# A nanobody against the exposed strands of malate dehydrogenase

Exposed β-strands pose a mixed chemical problem. Backbone groups and charged side chains need polar partners when they lose water, while the hydrophobic side chains beside them are best covered. Here a nanobody (VHH) faces such a surface on malate dehydrogenase from an unclassified Sulfurimonas.

Target sequence: MAAKKPIIDFSNKSISYKEKNCVHQVLRLHPQQMTVDINILENGVKKGILKLPFAHLPKEIKKLVKPN

Starting nanobody: QVQLVESGGGLVQAGGSLRLSCAASGRTISTYAMAWFRQAPGKEREFVAAVSWIGLTDYADSVKGRFTISRDNAKNTVFLQMNSLKPEDTAVYYCAADRKDAYSDYEGLYDYWGQGTQVTVSS

The predicted pose of the binder on its target:
């Protein structure tokens, strides 16, 4: 079995974007699945967590989140 | 767009099982994330389970190990298998779909909703 890839924490990098009147704050990348966890804020209030394939992030956000 | 219709609800004794179905029409759901939410009287609607278009799943802690979400894209249908039911599971269960391949425990991100099906678990 291949070794697990470590989760990369972006919560302190202030990476966010707006969609559907909500702020989408990137929290972490899961390189094993290539998904990201995103904190959803509506009017400054945390509403939930969105789980999204990395490939579906906005292009400019993908550049900031790429594993290197 | 997408219409969602839930079925399979009913009255069941504690410890029993039910299988809910969510039939979709209008468009194929093969590239949609699908979710189940539930709402008990006097409570806010709460997340139950979600499945991404590629089969990743997530569950509320209160149902983990007892409920299983699955999808059958050929039948354009999502299922919720509910085992070891408790009176606390009594609620109207709603099917929801997100036209993006993201999935979430936040109900506000889902664009499409069914009418709900009642599940009543007696002690």
């Amino acid at each position: 079995m291949a070794a697990k890839k470590p989760i990369i924490d972006f919560s302190n990098k202030s990476i966010s974007y707006k969609e559907k009147n909500c702020v989408h704050q990137v929290l972490r990348l899961h390189p094993q699945q290539m998904t990201v966890d995103i904190n959803i804020l509506e009017n400054g209030v945390k509403k939930g967590i969105l789980k999204l394939p990395f490939a579906h992030l906005p292009k400019e956000i993908k550049k900031l989140v790429k594993p290197n | 767009q997408v219409q969602l219709v839930e079925s399979g609800g009913g009255l069941v004794q504690a410890g029993g099982s039910l299988r809910l179905s969510c039939a979709a029409s209008g468009r194929t759901i093969s590239t949609y994330a699908m979710a189940w939410f539930r709402q008990a009287p006097g409570k806010e609607r709460e997340f139950v389970a979600a499945v991404s278009w590629i089969g990743l799943t997530d569950y509320a802690d209160s149902v983990k190990g007892r409920f299983t979400i699955s999808r059958d894209n050929a039948k354009n249908t999502v299922f919720l298998q509910m085992n070891s039911l408790k009176p606390e599971d009594t609620a109207v269960y709603y099917c929801a779909a997100d036209r993006k391949d993201a999935y979430s425990d936040y109900e506000g991100l889902y664009d499409y909703w069914g009418q709900g099906t009642q599940v009543t678990v007696s002690s």

All structures and binding outcomes described here come from computational prediction, and none is measured. Numbering is sequential along each chain and follows no antibody scheme. Each trial modifies the best design so far, called the reference, and is compared with it.

## CDR3 and the strand around target I49

What follows from A to G at position 102, in the binder's CDR3 loop, when the starting design has no reliable placement on the target?

Predicted binding is greatly improved, and this variant becomes the reference. G102 only grazes target L50, K51, L52 and P53, so the benefit probably comes from a backbone shape that glycine adopts easily.

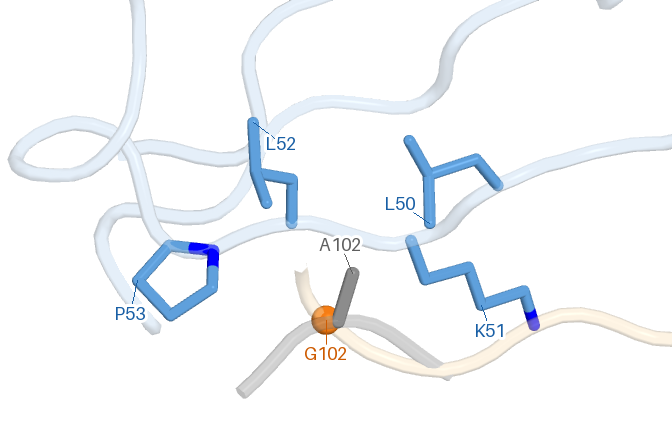
A to G at position 102 beside target L50 to P53, with the old side chain gray, the new orange and target residues blue. The close-ups each come from a single predicted structure, whose polar contacts are dashed; a bond that most other predictions lack is treated as absent in the text.

Binder D105 hydrogen-bonds to the backbone of target I49. How does D to E at position 105 fare?

Predicted affinity decreases sharply. E105 keeps that bond and rests against target G48, so lost contacts at this position do not explain the result. The extra methylene may strain the local geometry.

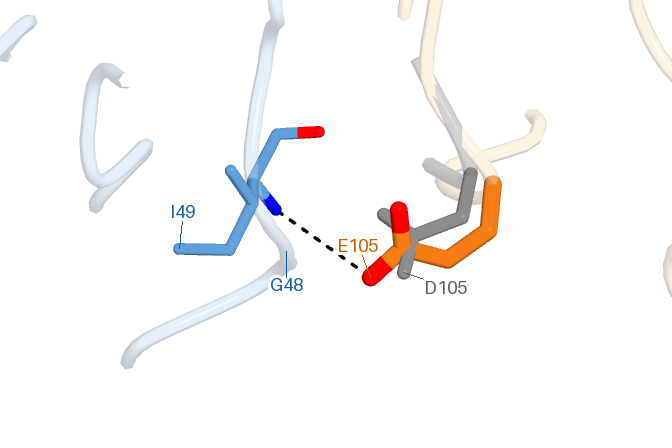
D to E at position 105, with target G48 and I49.

Binder L56, in CDR2, brushes target T35, while binder Y106 lies against target I40 and K47 and hydrogen-bonds to E42. What happens with L to K at position 56 plus Y to K at position 106?

The pair is strongly disfavored by the calculation, and no dependable pose remains. Trading an aromatic ring for a positive charge near target K47 is a plausible cause, though neither replacement is tested alone.

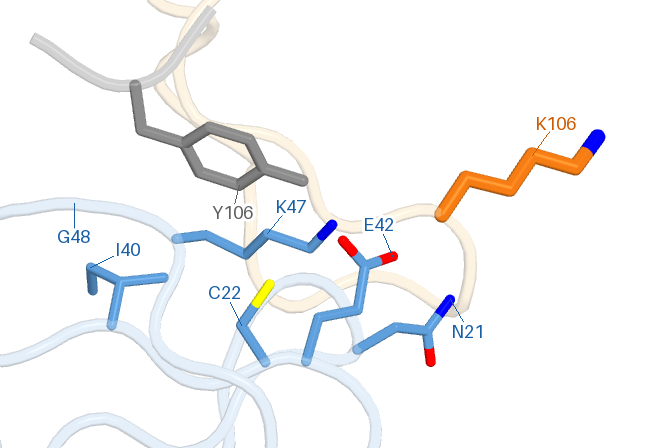
Y to K at position 106, overlaid on the reference pose near target I40, E42 and K47.

## Around target K20, L50 and K51

Binder D98 forms a salt bridge with target K20. What is the effect of D to Y at position 98?

Predicted binding is essentially unchanged, and the reference stays. Y98 packs against target L50, which may offset the loss of both the salt bridge and the hydrogen bond from binder L109's backbone to target K20.

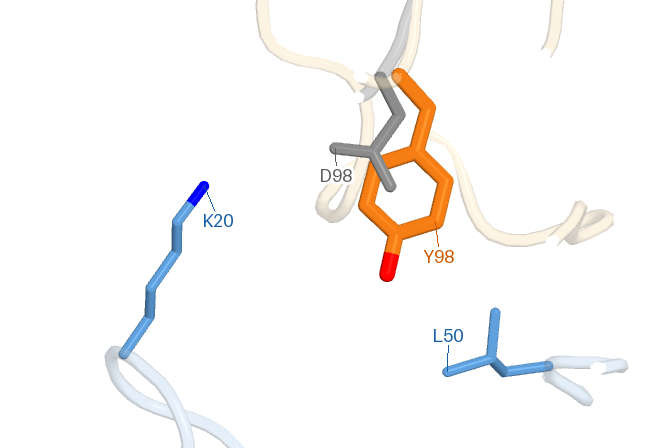
D to Y at position 98, with target K20 and L50.

Besides that backbone bond, binder L109 contacts target I40 and L50. How does L to F at position 109 compare?

This variant is expected to be a weaker binder. F109 retains only the L50 contact, and binder K100 now sits near the like charge of target K20. The rigid ring probably shifts the loop.

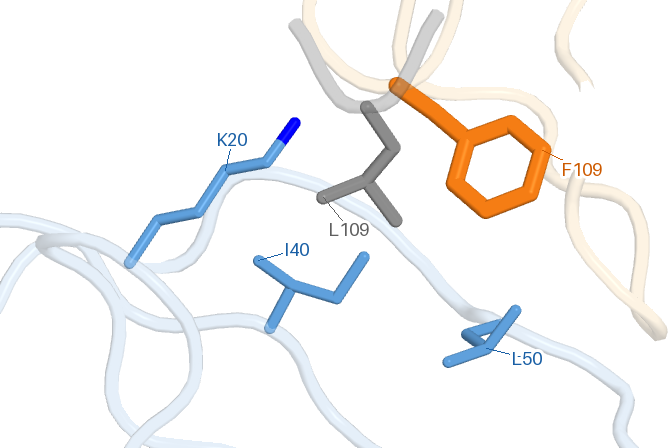
L to F at position 109, with target K20, I40 and L50.

Binder G102 lightly touches target L50 through P53. What does G to R at position 102 do?

Predicted binding is greatly reduced. R102 leans on target L50 but brings its positive charge close to target K20. Repulsion may compound the loss of glycine's backbone freedom.

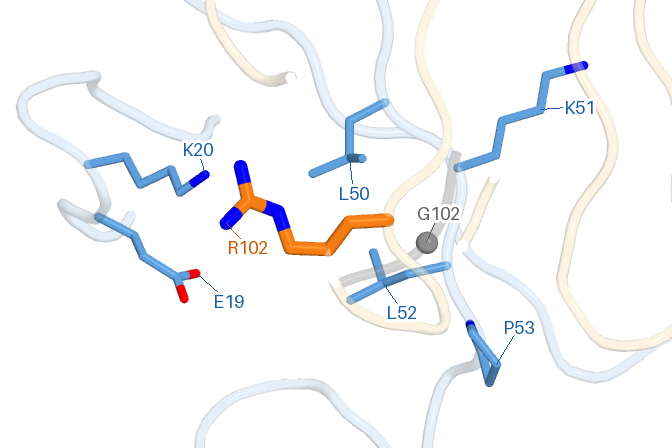
G to R at position 102, with target E19, K20 and L50 to P53.

Binder D58, in CDR2, forms a salt bridge with target K51, and binder D105 bonds to target I49's backbone. What comes of D to E at position 58 with D to T at position 105?

Predicted affinity decreases. Yet E58 keeps the salt bridge, T105 keeps the I49 bond and adds one between backbones, and binder L109 gains packing against target K20. These contacts do not explain the decline, and neither replacement can be singled out.

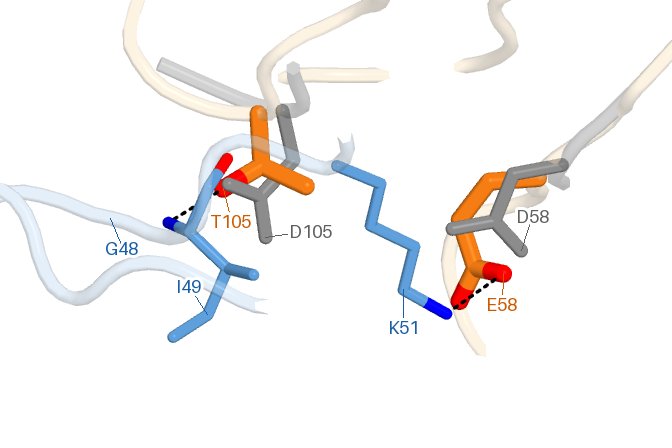
D to E at position 58 and D to T at position 105, with target G48, I49 and K51.

Binder G102 skims the target strand, while its neighbor Y103 rests on target K51 and pairs with its backbone. What results from G to A at position 102 plus Y to K at position 103?

The combination is expected to reduce affinity greatly, and the nanobody has no trustworthy placement. K103 might repel target K51, but restoring alanine could suffice, since the starting design also lacks a reliable pose.

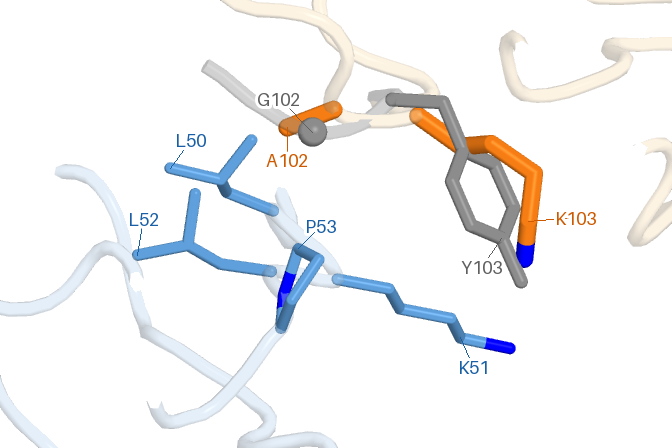
G to A at position 102 and Y to K at position 103, with target L50 to P53.

Binder L109 meets target K20 through its backbone and packs against I40 and L50. What about L to P at position 109?

A much weaker binder is expected, and no convincing pose emerges. Proline restricts the backbone and lacks an amide hydrogen, either of which could disrupt the loop's approach to target K20.

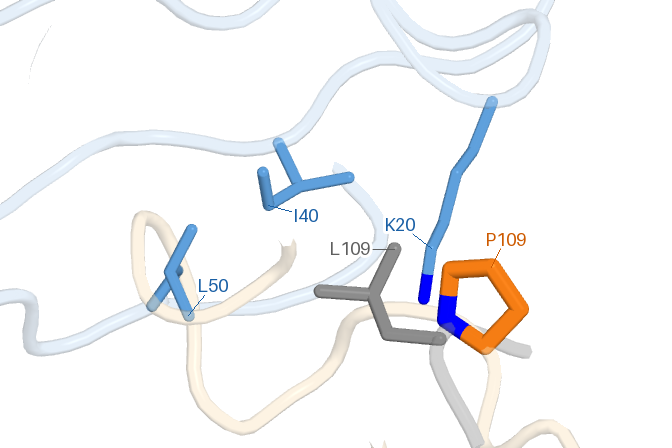
L to P at position 109, overlaid on the reference pose near target K20, I40 and L50.

Binder D101 makes glancing contact with target L52. Does D to Y at position 101 alter the prediction?

Predicted binding is about the same, so D101 is kept. Tyrosine also just brushes L52, suggesting that its ring finds little surface to cover.

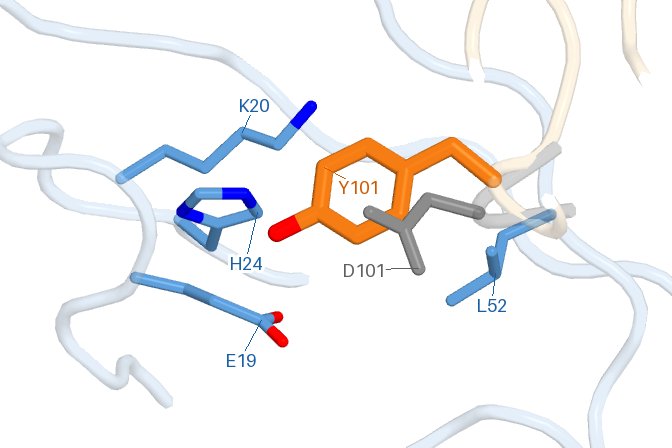
D to Y at position 101, with target E19, K20, H24 and L52.

How does L to N at position 109 fare, given that the binder's leucine covers target I40 and L50 and bonds to K20?

It is strongly disfavored by the calculation. N109 preserves the backbone bond but loses both packing contacts, and binder Y106 loses its hydrogen bond to target E42. This short polar side chain apparently offers nothing in exchange for leucine's packing.

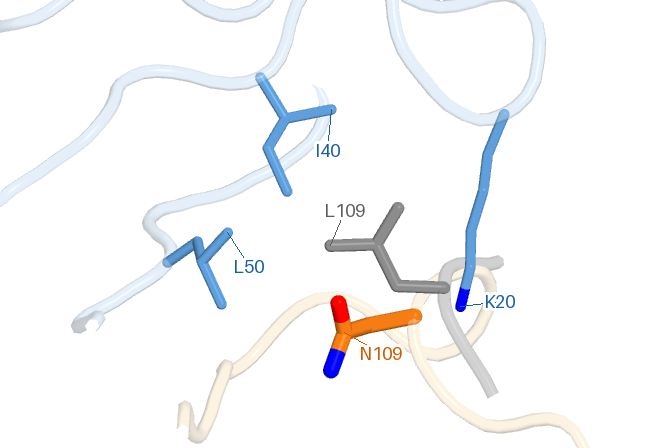
L to N at position 109, with target K20, I40 and L50.

What happens with G to L at position 102, where the binder's glycine scarcely meets target L50 through P53?

Predicted binding is reduced. L102 nevertheless packs against target T35, K51, L52 and P53 and pairs with K51's backbone, while binder D101 gains contact with target L50. Since alanine, arginine and leucine all trail glycine, loop conformation may matter more here than added contact.

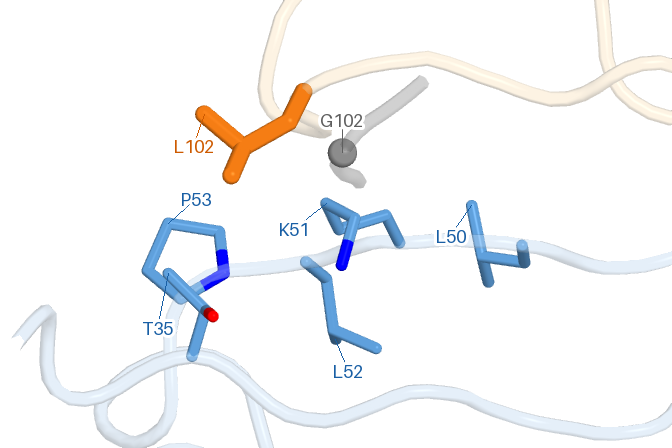
G to L at position 102, with target T35 and L50 to P53.

## CDR2 and CDR3 across the site

Binder Y103 both packs against target K51 and hydrogen-bonds to its backbone. What is the effect of Y to I at position 103?

Predicted affinity increases, making this the new reference. I103 keeps the backbone bond without the packing, while binder I54 and L56 settle against target P53 and T35, respectively. The smaller, β-branched residue may suit strand pairing and let CDR2 approach.

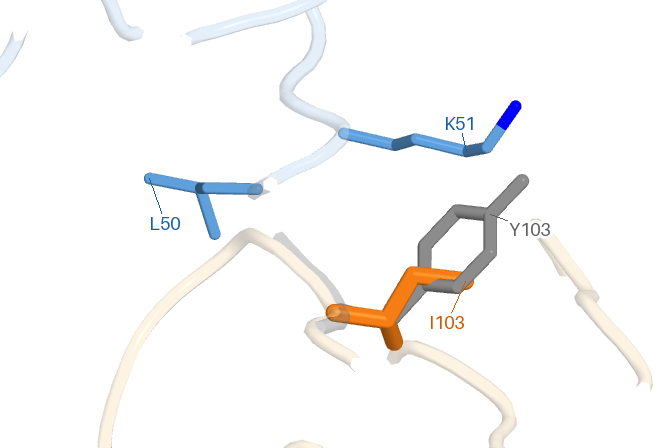
Y to I at position 103, with target L50 and K51.

Binder W53 rests on target H56, and binder L109 contacts target K20, I40 and L50. What follows from W to S at position 53 together with L to E at position 109?

The pair is expected to enhance affinity, and both replacements enter the reference. S53 has no persistent target contact. E109 keeps the K20 backbone bond and I40 packing, gives up L50, and both hydrogen-bonds to and lies against target H24.

Elsewhere, binder K100 gains a backbone hydrogen bond to target H56, and binder Y106 reaches target C22. Binder I54, L56 and D101 lose their packing against target P53, T35 and H56, respectively. Glutamate may be long enough to combine packing with a polar bond, unlike asparagine, but its contribution cannot be separated from that of removing tryptophan.

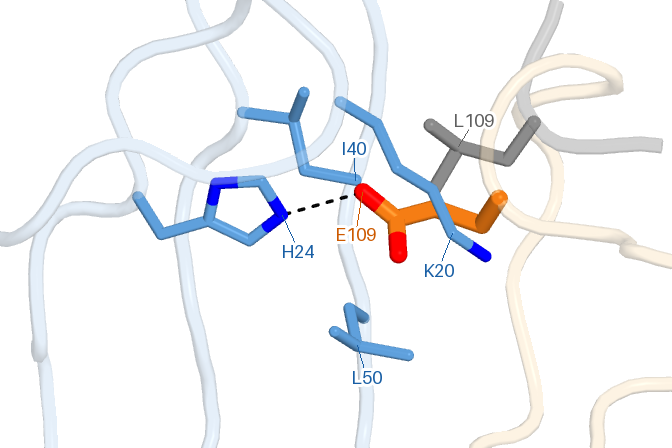
L to E at position 109, with target K20, H24, I40 and L50.

Binder Y110 grazes target K20, with which binder D111 forms a salt bridge. How do Y to R at position 110 and D to L at position 111 fare together?

Predicted binding is greatly reduced, leaving no reliable pose. Removing an acid while adding a positive charge near K20 is probably unfavorable, although each replacement's share is unknown.

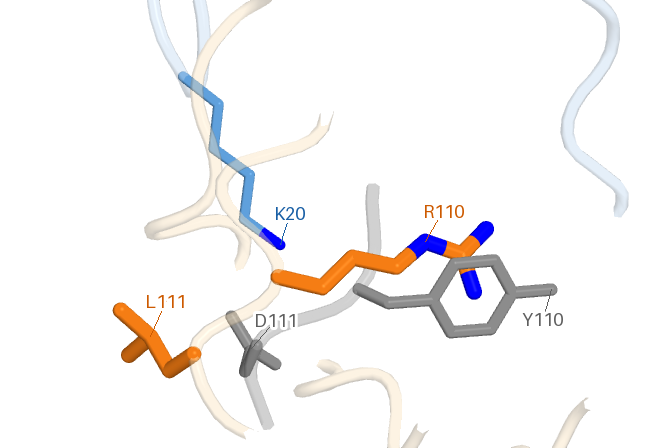
Y to R at position 110 and D to L at position 111, overlaid on the reference pose near target K20.

Binder D58 now lacks a consistent target contact, while binder I103 pairs with target K51's backbone. What comes of D to N at position 58 plus I to L at position 103?

Predicted affinity is roughly unchanged, and the reference stands. N58 brushes target I49, and L103 keeps the backbone bond, suggesting that either aliphatic side chain can support this pairing.

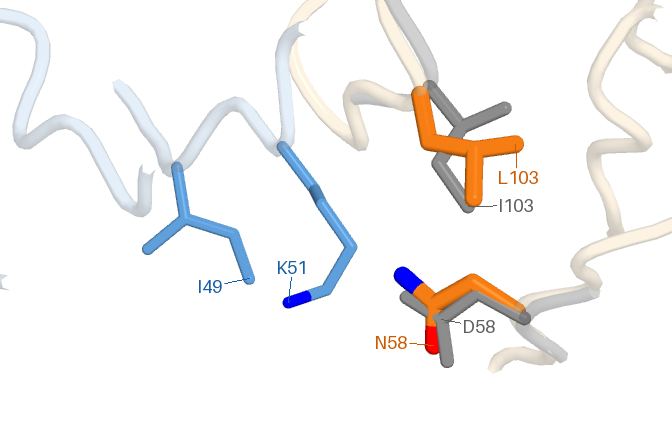
D to N at position 58 and I to L at position 103, with target I49 and K51.

## The whole interface

The best design carries A to G at position 102, Y to I at position 103, W to S at position 53 and L to E at position 109. Its predicted binding is greatly improved over the start, and its interface is modelled with confidence.

Final nanobody: QVQLVESGGGLVQAGGSLRLSCAASGRTISTYAMAWFRQAPGKEREFVAAVSSIGLTDYADSVKGRFTISRDNAKNTVFLQMNSLKPEDTAVYYCAADRKDGISDYEGEYDYWGQGTQVTVSS

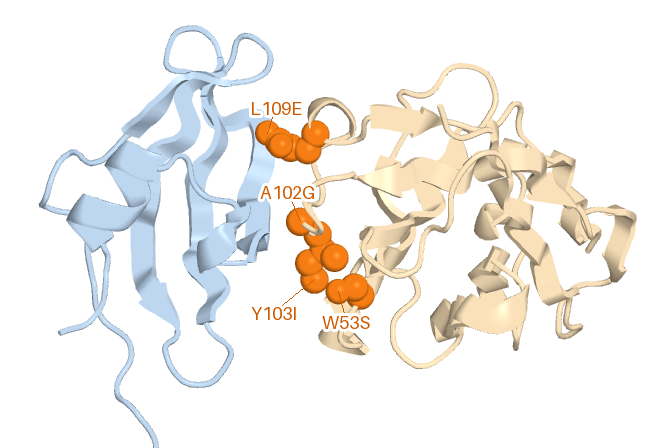
The final complex, with the target pale blue, the binder pale orange and side chains that differ from the start as orange spheres.

The predictions favor an interface carried by CDR3 running along the target's strand. Glycine at binder position 102 gives the clearest gain. Beside it, isoleucine, or apparently leucine, at 103 pairs with target K51's backbone, while binder S104 and D105 hydrogen-bond to target I49's backbone. Binder D101 rests on target P53, and the aromatic binder Y106 covers target C22, I40 and K47.

Around this core, the calculation favors complementary polar groups: binder D98 and D111 pair with target K20, and binder K100 with target E19, although tyrosine is tolerated at 98, as it is at 101. Position 109 does best when it keeps both the K20 backbone bond and I40 packing, as leucine does, or glutamate alongside binder S53.

The predictions argue against replacing G102, lengthening D105, or putting phenylalanine, proline or asparagine at 109. Less directly, they also disfavor extra positive charge near the target's lysines.